# Reshaping a minibinder against a HicB-like antitoxin

The target is a HicB-like antitoxin domain-containing protein from Pseudomonadota, possibly a single domain of it.

Target: MLRYPVVLTPDDDGSLLVTCPDLPEVTSFGDDEAEALIHGADAVATALKGRITARQPIPEPSPITDRSVALSSLIALKLELYRAMAETNVRKADLVRRLQVHPPQVDRLLDLDHDSRLDQLEAALTACGREIVVATRAA

Starting 71-residue binder: RKYRFRIEVPAPNEEEYLELFRALKKVAREEKGKKELVTMVGFLDRDGGYRLSVLVSSRDLARKLLKALEQ

Here is the predicted structure of the unmutated complex.
Amino acid sequence: MLRYPVVLTPDDDGSLLVTCPDLPEVTSFGDDEAEALIHGADAVATALKGRITARQPIPEPSPITDRSVALSSLIALKLELYRAMAETNVRKADLVRRLQVHPPQVDRLLDLDHDSRLDQLEAALTACGREIVVATRAA
Amino acid sequence: RKYRFRIEVPAPNEEEYLELFRALKKVAREEKGKKELVTMVGFLDRDGGYRLSVLVSSRDLARKLLKALEQ
Repeated sequence: MLRYPVVLTPDDDGSLLVTCPDLPEVTSFGDDEAEALIHGADAVATALKGRITARQPIPEPSPITDRSVALSSLIALKLELYRAMAETNVRKADLVRRLQVHPPQVDRLLDLDHDSRLDQLEAALTACGREIVVATRAA
Repeated sequence: RKYRFRIEVPAPNEEEYLELFRALKKVAREEKGKKELVTMVGFLDRDGGYRLSVLVSSRDLARKLLKALEQ
């Protein structure tokens, strides 16, 4: 599970503003803490999608000292694929060729809203020289 | 949580972006129904401009927000 720290700041209208130090574009709000965190998670996911579309870097999360929002492990793997492609100079066309799939299948691997298969993500990461390591810990 | 509609609004700088955010937040808080969802996220474009994305769950709320932008 991927987490980004967020900051909740009281606004003069009684709402809570939500910002993310690692993603300056994140600006959201909620009427209370629970709503602010829900909207914050959605805003962070939206910002990350926007960065992929604009071919921009995905910052690593800063240390969490207070509030944070969670993104799914599926999103985390897609972000790792995005980073790996940039680091190894593997383009979408290279994945099409190496994985023997159609271009829309590669597009979906980088689509944070698409429910991609784990075996397809694993194959794409392997083509970029990456290995998935799985670990869990007590919450 | 299902956001079905998206409004994209450019702003040339941070000051106008914040003004836009506050204006749309005000309308959203006044007009949102109990079951409706709204959230906002900004983007800094590569040319230094800003873009506000407003995610909403209903067409009616989206229309009200678009109408507020005509002001």

The target site combines acidic residues (Asp11, Asp13, Glu25, Asp31, Glu35, Asp42) with uncharged surfaces on strands (Leu17, Phe29) and a helix (Ala43, Thr46, Ala47). All structures and outcomes here are computed and have not been tested experimentally.

Each mutant is made from, and compared with, the incumbent, the best design so far. Below, residues belong to the binder unless marked as the target's.

## Mutant 1: Lys1, Met28, Gln40

Problem: What happens with lysine in place of Arg1, methionine in place of Ala28 and glutamine in place of Met40?

Solution: Predicted binding is reduced, so the starting design stays. Loop residue 1 keeps its charge but loses its salt bridge to target Asp42. Met28 gains packing against target Phe29, while Gln40 leaves that ring for target Thr46.

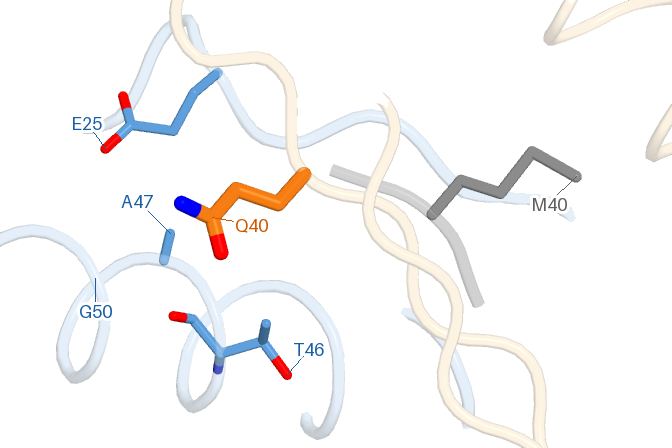
Glutamine (orange) in place of Met40 (gray, old binder overlaid on the new pose), with target Glu25 and Thr46 in blue. Dashes in these pictures mark polar contacts in a single prediction; the text follows the consensus of the predictions, so the two can differ.

## Mutant 2: His1, Gly40, Leu43

Problem: How do histidine in place of Arg1, glycine in place of Met40 and leucine in place of Phe43 fare?

Solution: The modelled interaction gets weaker, and the swaps are dropped. No reliable pose emerges to explain why, though glycine removes the side chain that met target Phe29 and may loosen strand 2.

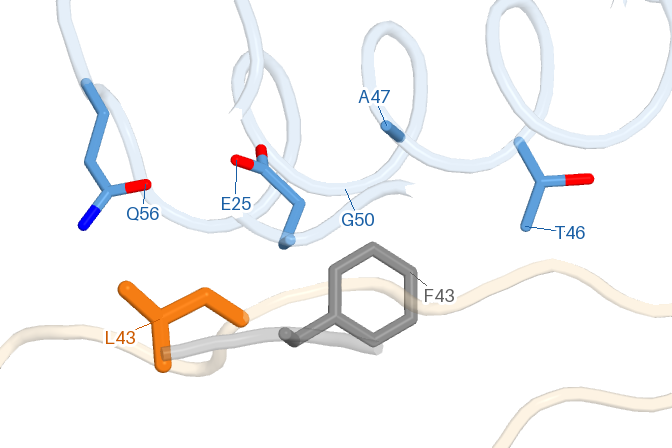
Leucine in place of Phe43, with target Ala47 and Gly50.

## Mutant 3: Lys37, Leu41, Pro46

Problem: What follows from lysine in place of Leu37, leucine in place of Val41 and proline in place of Arg46?

Solution: Predicted affinity rises sharply, making this the incumbent. Loop residue 37, previously unengaged, forms a salt bridge with target Asp42 as Arg1 loses its own. On strand 2, the longer Leu41 keeps target Thr46 and Ala47 and trades target Ala43 for Glu25. Pro46 makes no lasting contact. Both charge pairing and fuller packing may contribute.

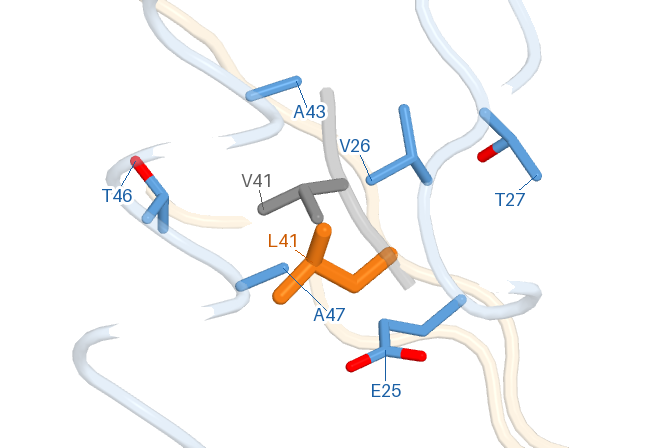
Leucine in place of Val41, with target Glu25, Thr46 and Ala47.

## Mutant 4: Gln22, Phe55

Problem: What do glutamine in place of Arg22 and phenylalanine in place of Leu55 do?

Solution: The pair is predicted to stabilize the complex and is carried forward. On helix 1, Gln22 hydrogen-bonds to target Asp11, where arginine had no steady partner. On strand 3, Phe55 meets target Thr46 as leucine did, perhaps covering it more fully.

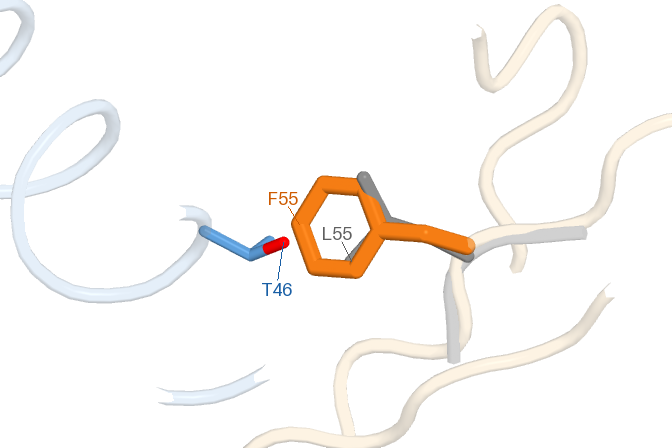
Phenylalanine in place of Leu55, with target Thr46.

## Mutant 5: Ala20, Ile28

Problem: How does helix 1 take alanine in place of Leu20 and isoleucine in place of Ala28?

Solution: Predicted binding is improved, and both swaps are kept. Ile28 plausibly offers target Phe29 more nonpolar surface than alanine did, while position 20 has no steady contact either way. Elsewhere, Lys2 gains a salt bridge to target Asp42, and Met40 eases off target Phe29.

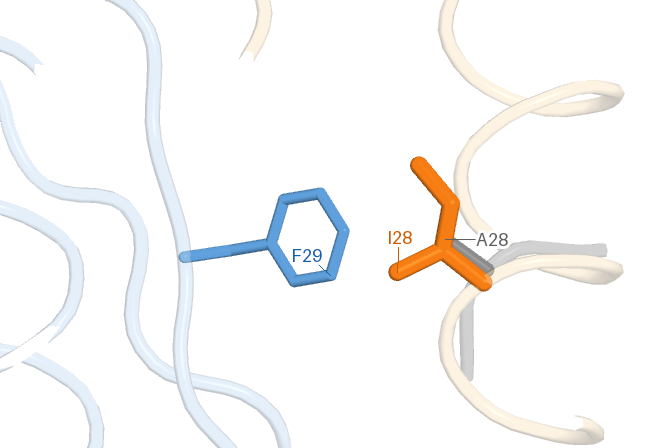
Isoleucine in place of Ala28, with target Phe29.

## Mutant 6: Asp1, Glu59

Problem: Do aspartate in place of Arg1 and glutamate in place of Arg59 matter?

Solution: Predicted binding is essentially unchanged, and the incumbent stays. Arg1 pairs with target Asp111 but sits near the positive target Lys49, so replacing it may remove an attraction and a repulsion together. Position 59, on helix 2, remains unengaged.

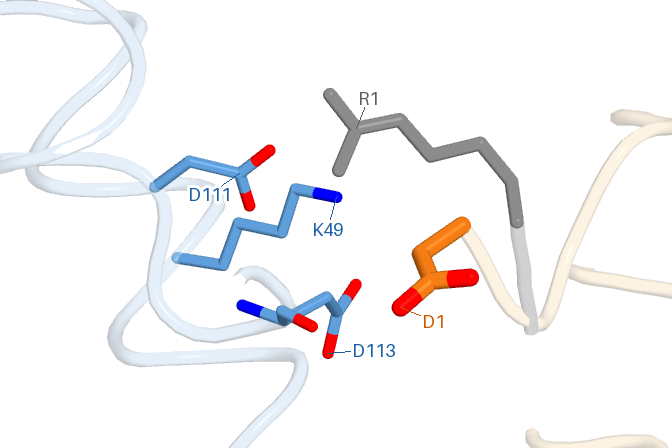
Aspartate in place of Arg1, with target Lys49, Asp111 and Asp113.

## Mutant 7: Asp1, Arg21, Met32

Problem: What if aspartate in place of Arg1 accompanies arginine in place of Phe21 and methionine in place of Lys32?

Solution: Predicted affinity falls. On helix 1, Arg21 hydrogen-bonds to target Thr27 but gives up the ring's packing against target Leu17 and Thr27. In the loop, Met32 reaches target Phe29 and His39 but cannot keep lysine's salt bridges to target Asp31 and Glu35. Either loss could be responsible.

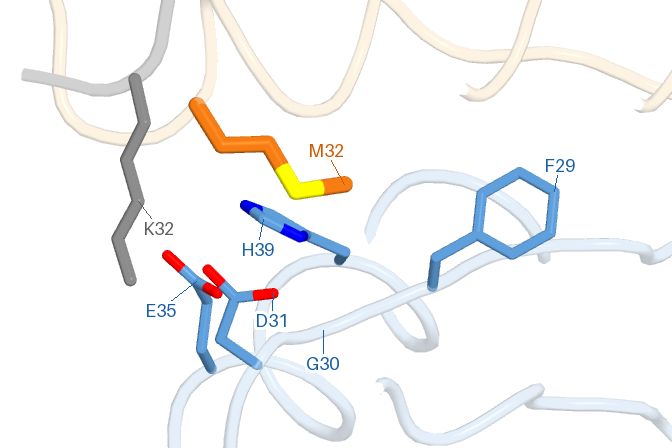
Methionine in place of Lys32, with target Phe29, Asp31, Glu35 and His39.

## Mutant 8: Leu3, Asp10, Leu32

Problem: Where do leucine in place of Tyr3, aspartate in place of Pro10 and leucine in place of Lys32 lead?

Solution: They are predicted to destabilize the complex. Loop residue 3 loses its hydrogen bond to target Asp42, and position 32 loses both salt bridges. Position 10, on strand 1, has no steady contact before or after.

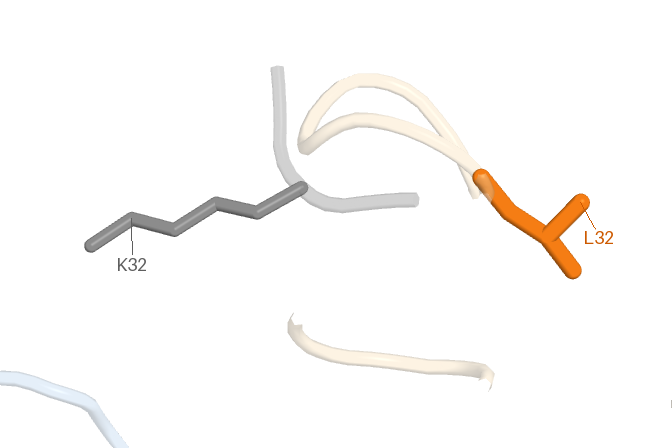
Leucine in place of Lys32, old binder overlaid, with no target residue near enough to draw.

## Mutant 9: Glu32, Gln41

Problem: What comes of glutamate in place of Lys32 and glutamine in place of Leu41?

Solution: The modelled interaction weakens. Glu32 brings negative charge beside target Asp31, probably turning attraction into repulsion. Polar Gln41 keeps only target Thr46 of leucine's packing partners, and the binder shifts position.

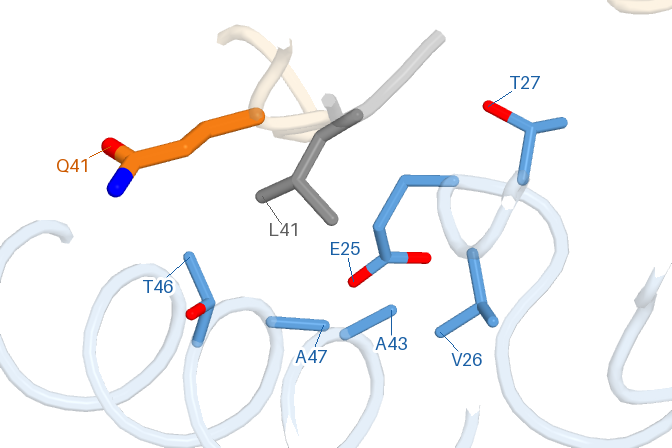
Glutamine in place of Leu41, with target Glu25, Thr46 and Ala47.

## Mutant 10: Leu17, Glu25, Val41

Problem: How about leucine in place of Tyr17, glutamate in place of Lys25 and valine in place of Leu41?

Solution: Predicted affinity falls steeply. The pose is too uncertain to read, but the incumbent suggests a cause: Lys25, on helix 1, pairs with target Asp11 and Asp13, which would likely repel glutamate. Shortening residue 41 may add to the cost, whereas Tyr17 only grazed the target.

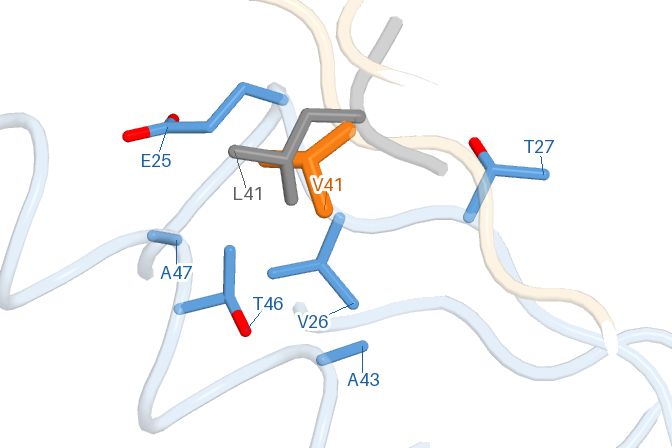
Valine in place of Leu41, with target Glu25, Thr46 and Ala47.

## Mutant 11: Leu3, Leu32

Problem: What do leucine in place of Tyr3 and leucine in place of Lys32 do with Pro10 retained?

Solution: Predicted binding is again reduced, so Asp10 is not needed for the decline. Leu32 rests against target Glu35, but that apparently cannot make up for the missing salt bridges and Tyr3's hydrogen bond.

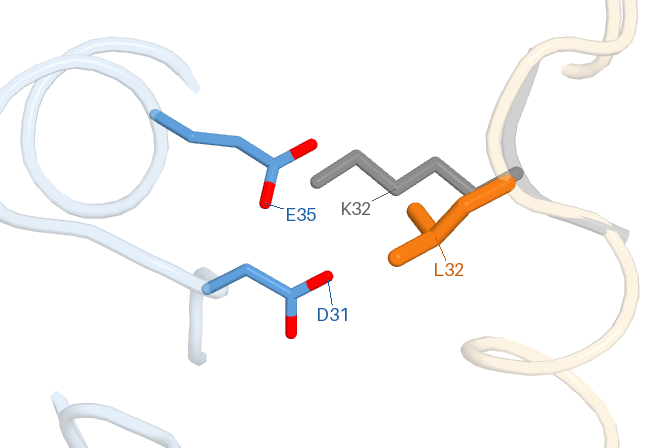
Leucine in place of Lys32, with target Asp31 and Glu35.

## Mutant 12: Val25, Gln28, Trp55

Problem: What results from valine in place of Lys25, glutamine in place of Ile28 and tryptophan in place of Phe55?

Solution: The modelled interaction gets much weaker. Val25 still meets target Phe29 but lacks the amino group that bonded to target Asp11, Asp13 and Ser15. Gln28 only brushes target Phe29. Trp55 keeps target Thr46, so the helix 1 swaps seem the likelier cause.

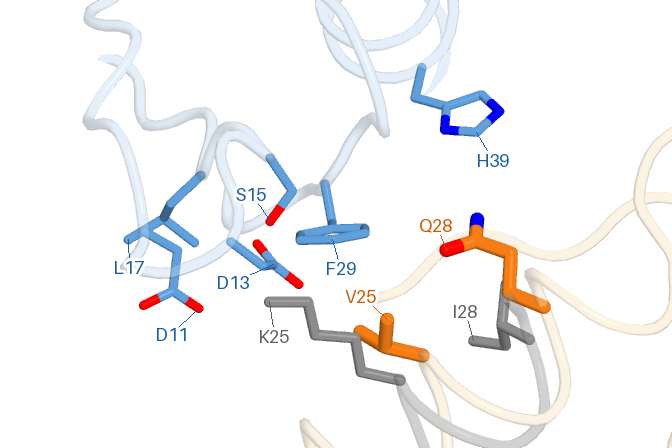
Valine in place of Lys25 and glutamine in place of Ile28, with target Asp11, Asp13 and Phe29.

## Mutant 13: Lys40, Asn43

Problem: How does strand 2 take lysine in place of Met40 and asparagine in place of Phe43?

Solution: Predicted binding is greatly reduced. Position 40 touches only lightly either way, but small, polar Asn43 loses the ring's packing against target Glu25. The binder shifts and Leu41 leaves target Thr46, suggesting that this stretch helps seat the strand.

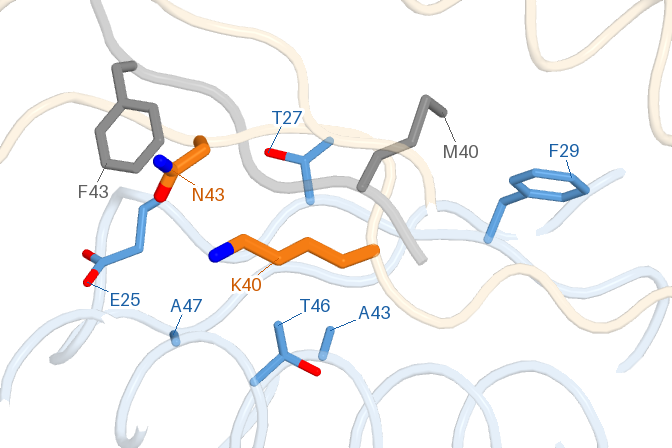
Lysine in place of Met40 and asparagine in place of Phe43, with target Glu25, Thr27 and Thr46.

## Mutant 14: Phe3, Arg43

Problem: What is the effect of phenylalanine in place of Tyr3 and arginine in place of Phe43?

Solution: Predicted affinity drops. Phe3 lacks the hydroxyl for bonding to target Asp42. Arg43 gives up the packing against target Glu25 and forms no salt bridge with it, despite their opposite charges.

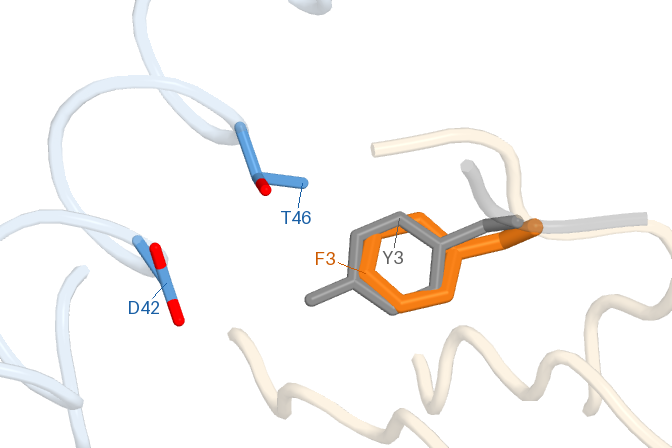
Phenylalanine in place of Tyr3, with target Asp42 and Thr46.

## Mutant 15: Ile1, Ser22, Gly40

Problem: How do isoleucine in place of Arg1, serine in place of Gln22 and glycine in place of Met40 perform?

Solution: They are predicted to destabilize the complex severely. Ile1 exchanges a salt bridge with target Asp111 for packing against target Asp42, and the shorter Ser22 loses the hydrogen bond to target Asp11. Met40's contacts were slight, so any cost of glycine may come from a more flexible strand.

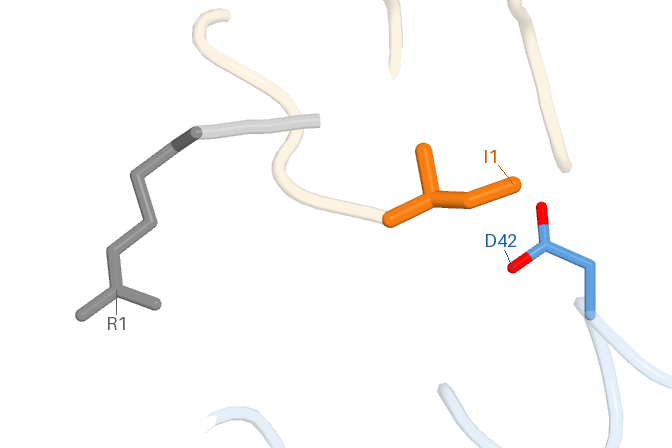
Isoleucine in place of Arg1, old binder overlaid, with target Asp42.

## Mutant 16: His39, Leu55

Problem: What happens with histidine in place of Thr39 and leucine in place of Phe55?

Solution: The modelled interaction becomes far weaker. Both positions lose their packing against target Thr46, with the bulkier residue 39 on strand 2 now meeting target His39 and Asp42. The salt bridges from Lys2 to target Asp42 and from Lys32 to target Asp31 also disappear.

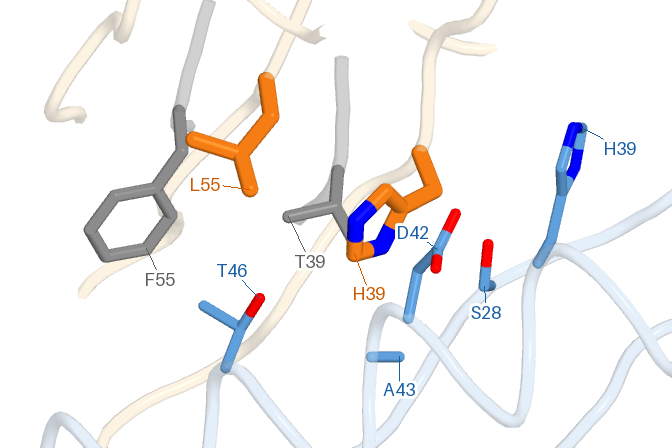
Histidine in place of Thr39 and leucine in place of Phe55, with target His39, Asp42 and Thr46.

## What this target wants

Mutant 5 is the best design overall, with predicted binding far above the start and a confidently modelled interface. It carries Ala20, Gln22, Ile28, Lys37, Leu41, Pro46 and Phe55.

Final binder: RKYRFRIEVPAPNEEEYLEAFQALKKVIREEKGKKEKVTMLGFLDPDGGYRLSVFVSSRDLARKLLKALEQ

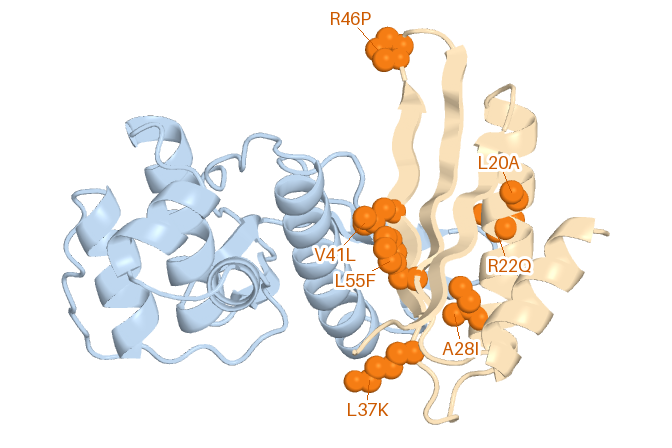
The final complex, with the target pale blue, the binder pale orange and changed side chains as orange spheres.

Because swaps came in groups, individual roles are inferred. The predictions favor positive side chains facing the target's acids: Lys25 at target Asp11 and Asp13, the unvaried Arg29 at target Asp13 and Asp31, and Lys32 at target Asp31 and Glu35. They also favor hydrogen-bond donors, with Gln22 at target Asp11 and Tyr3 at target Asp42. Lys2's salt bridge to that same Asp42 vanishes in many unsuccessful mutants.

For packing, the predictions favor substantial nonpolar side chains: Phe21 against target Leu17, Ile28 against target Phe29, Phe43 against target Glu25, and Leu41 and Phe55 around target Thr46, alongside the compact Thr39. Gly42 adds a backbone hydrogen bond to target Glu25. They disfavor designs with neutral or acidic residues at 25 or 32, polar replacements at 21, 28, 41 or 43, histidine at 39, glycine at 40, or no hydroxyl at 3.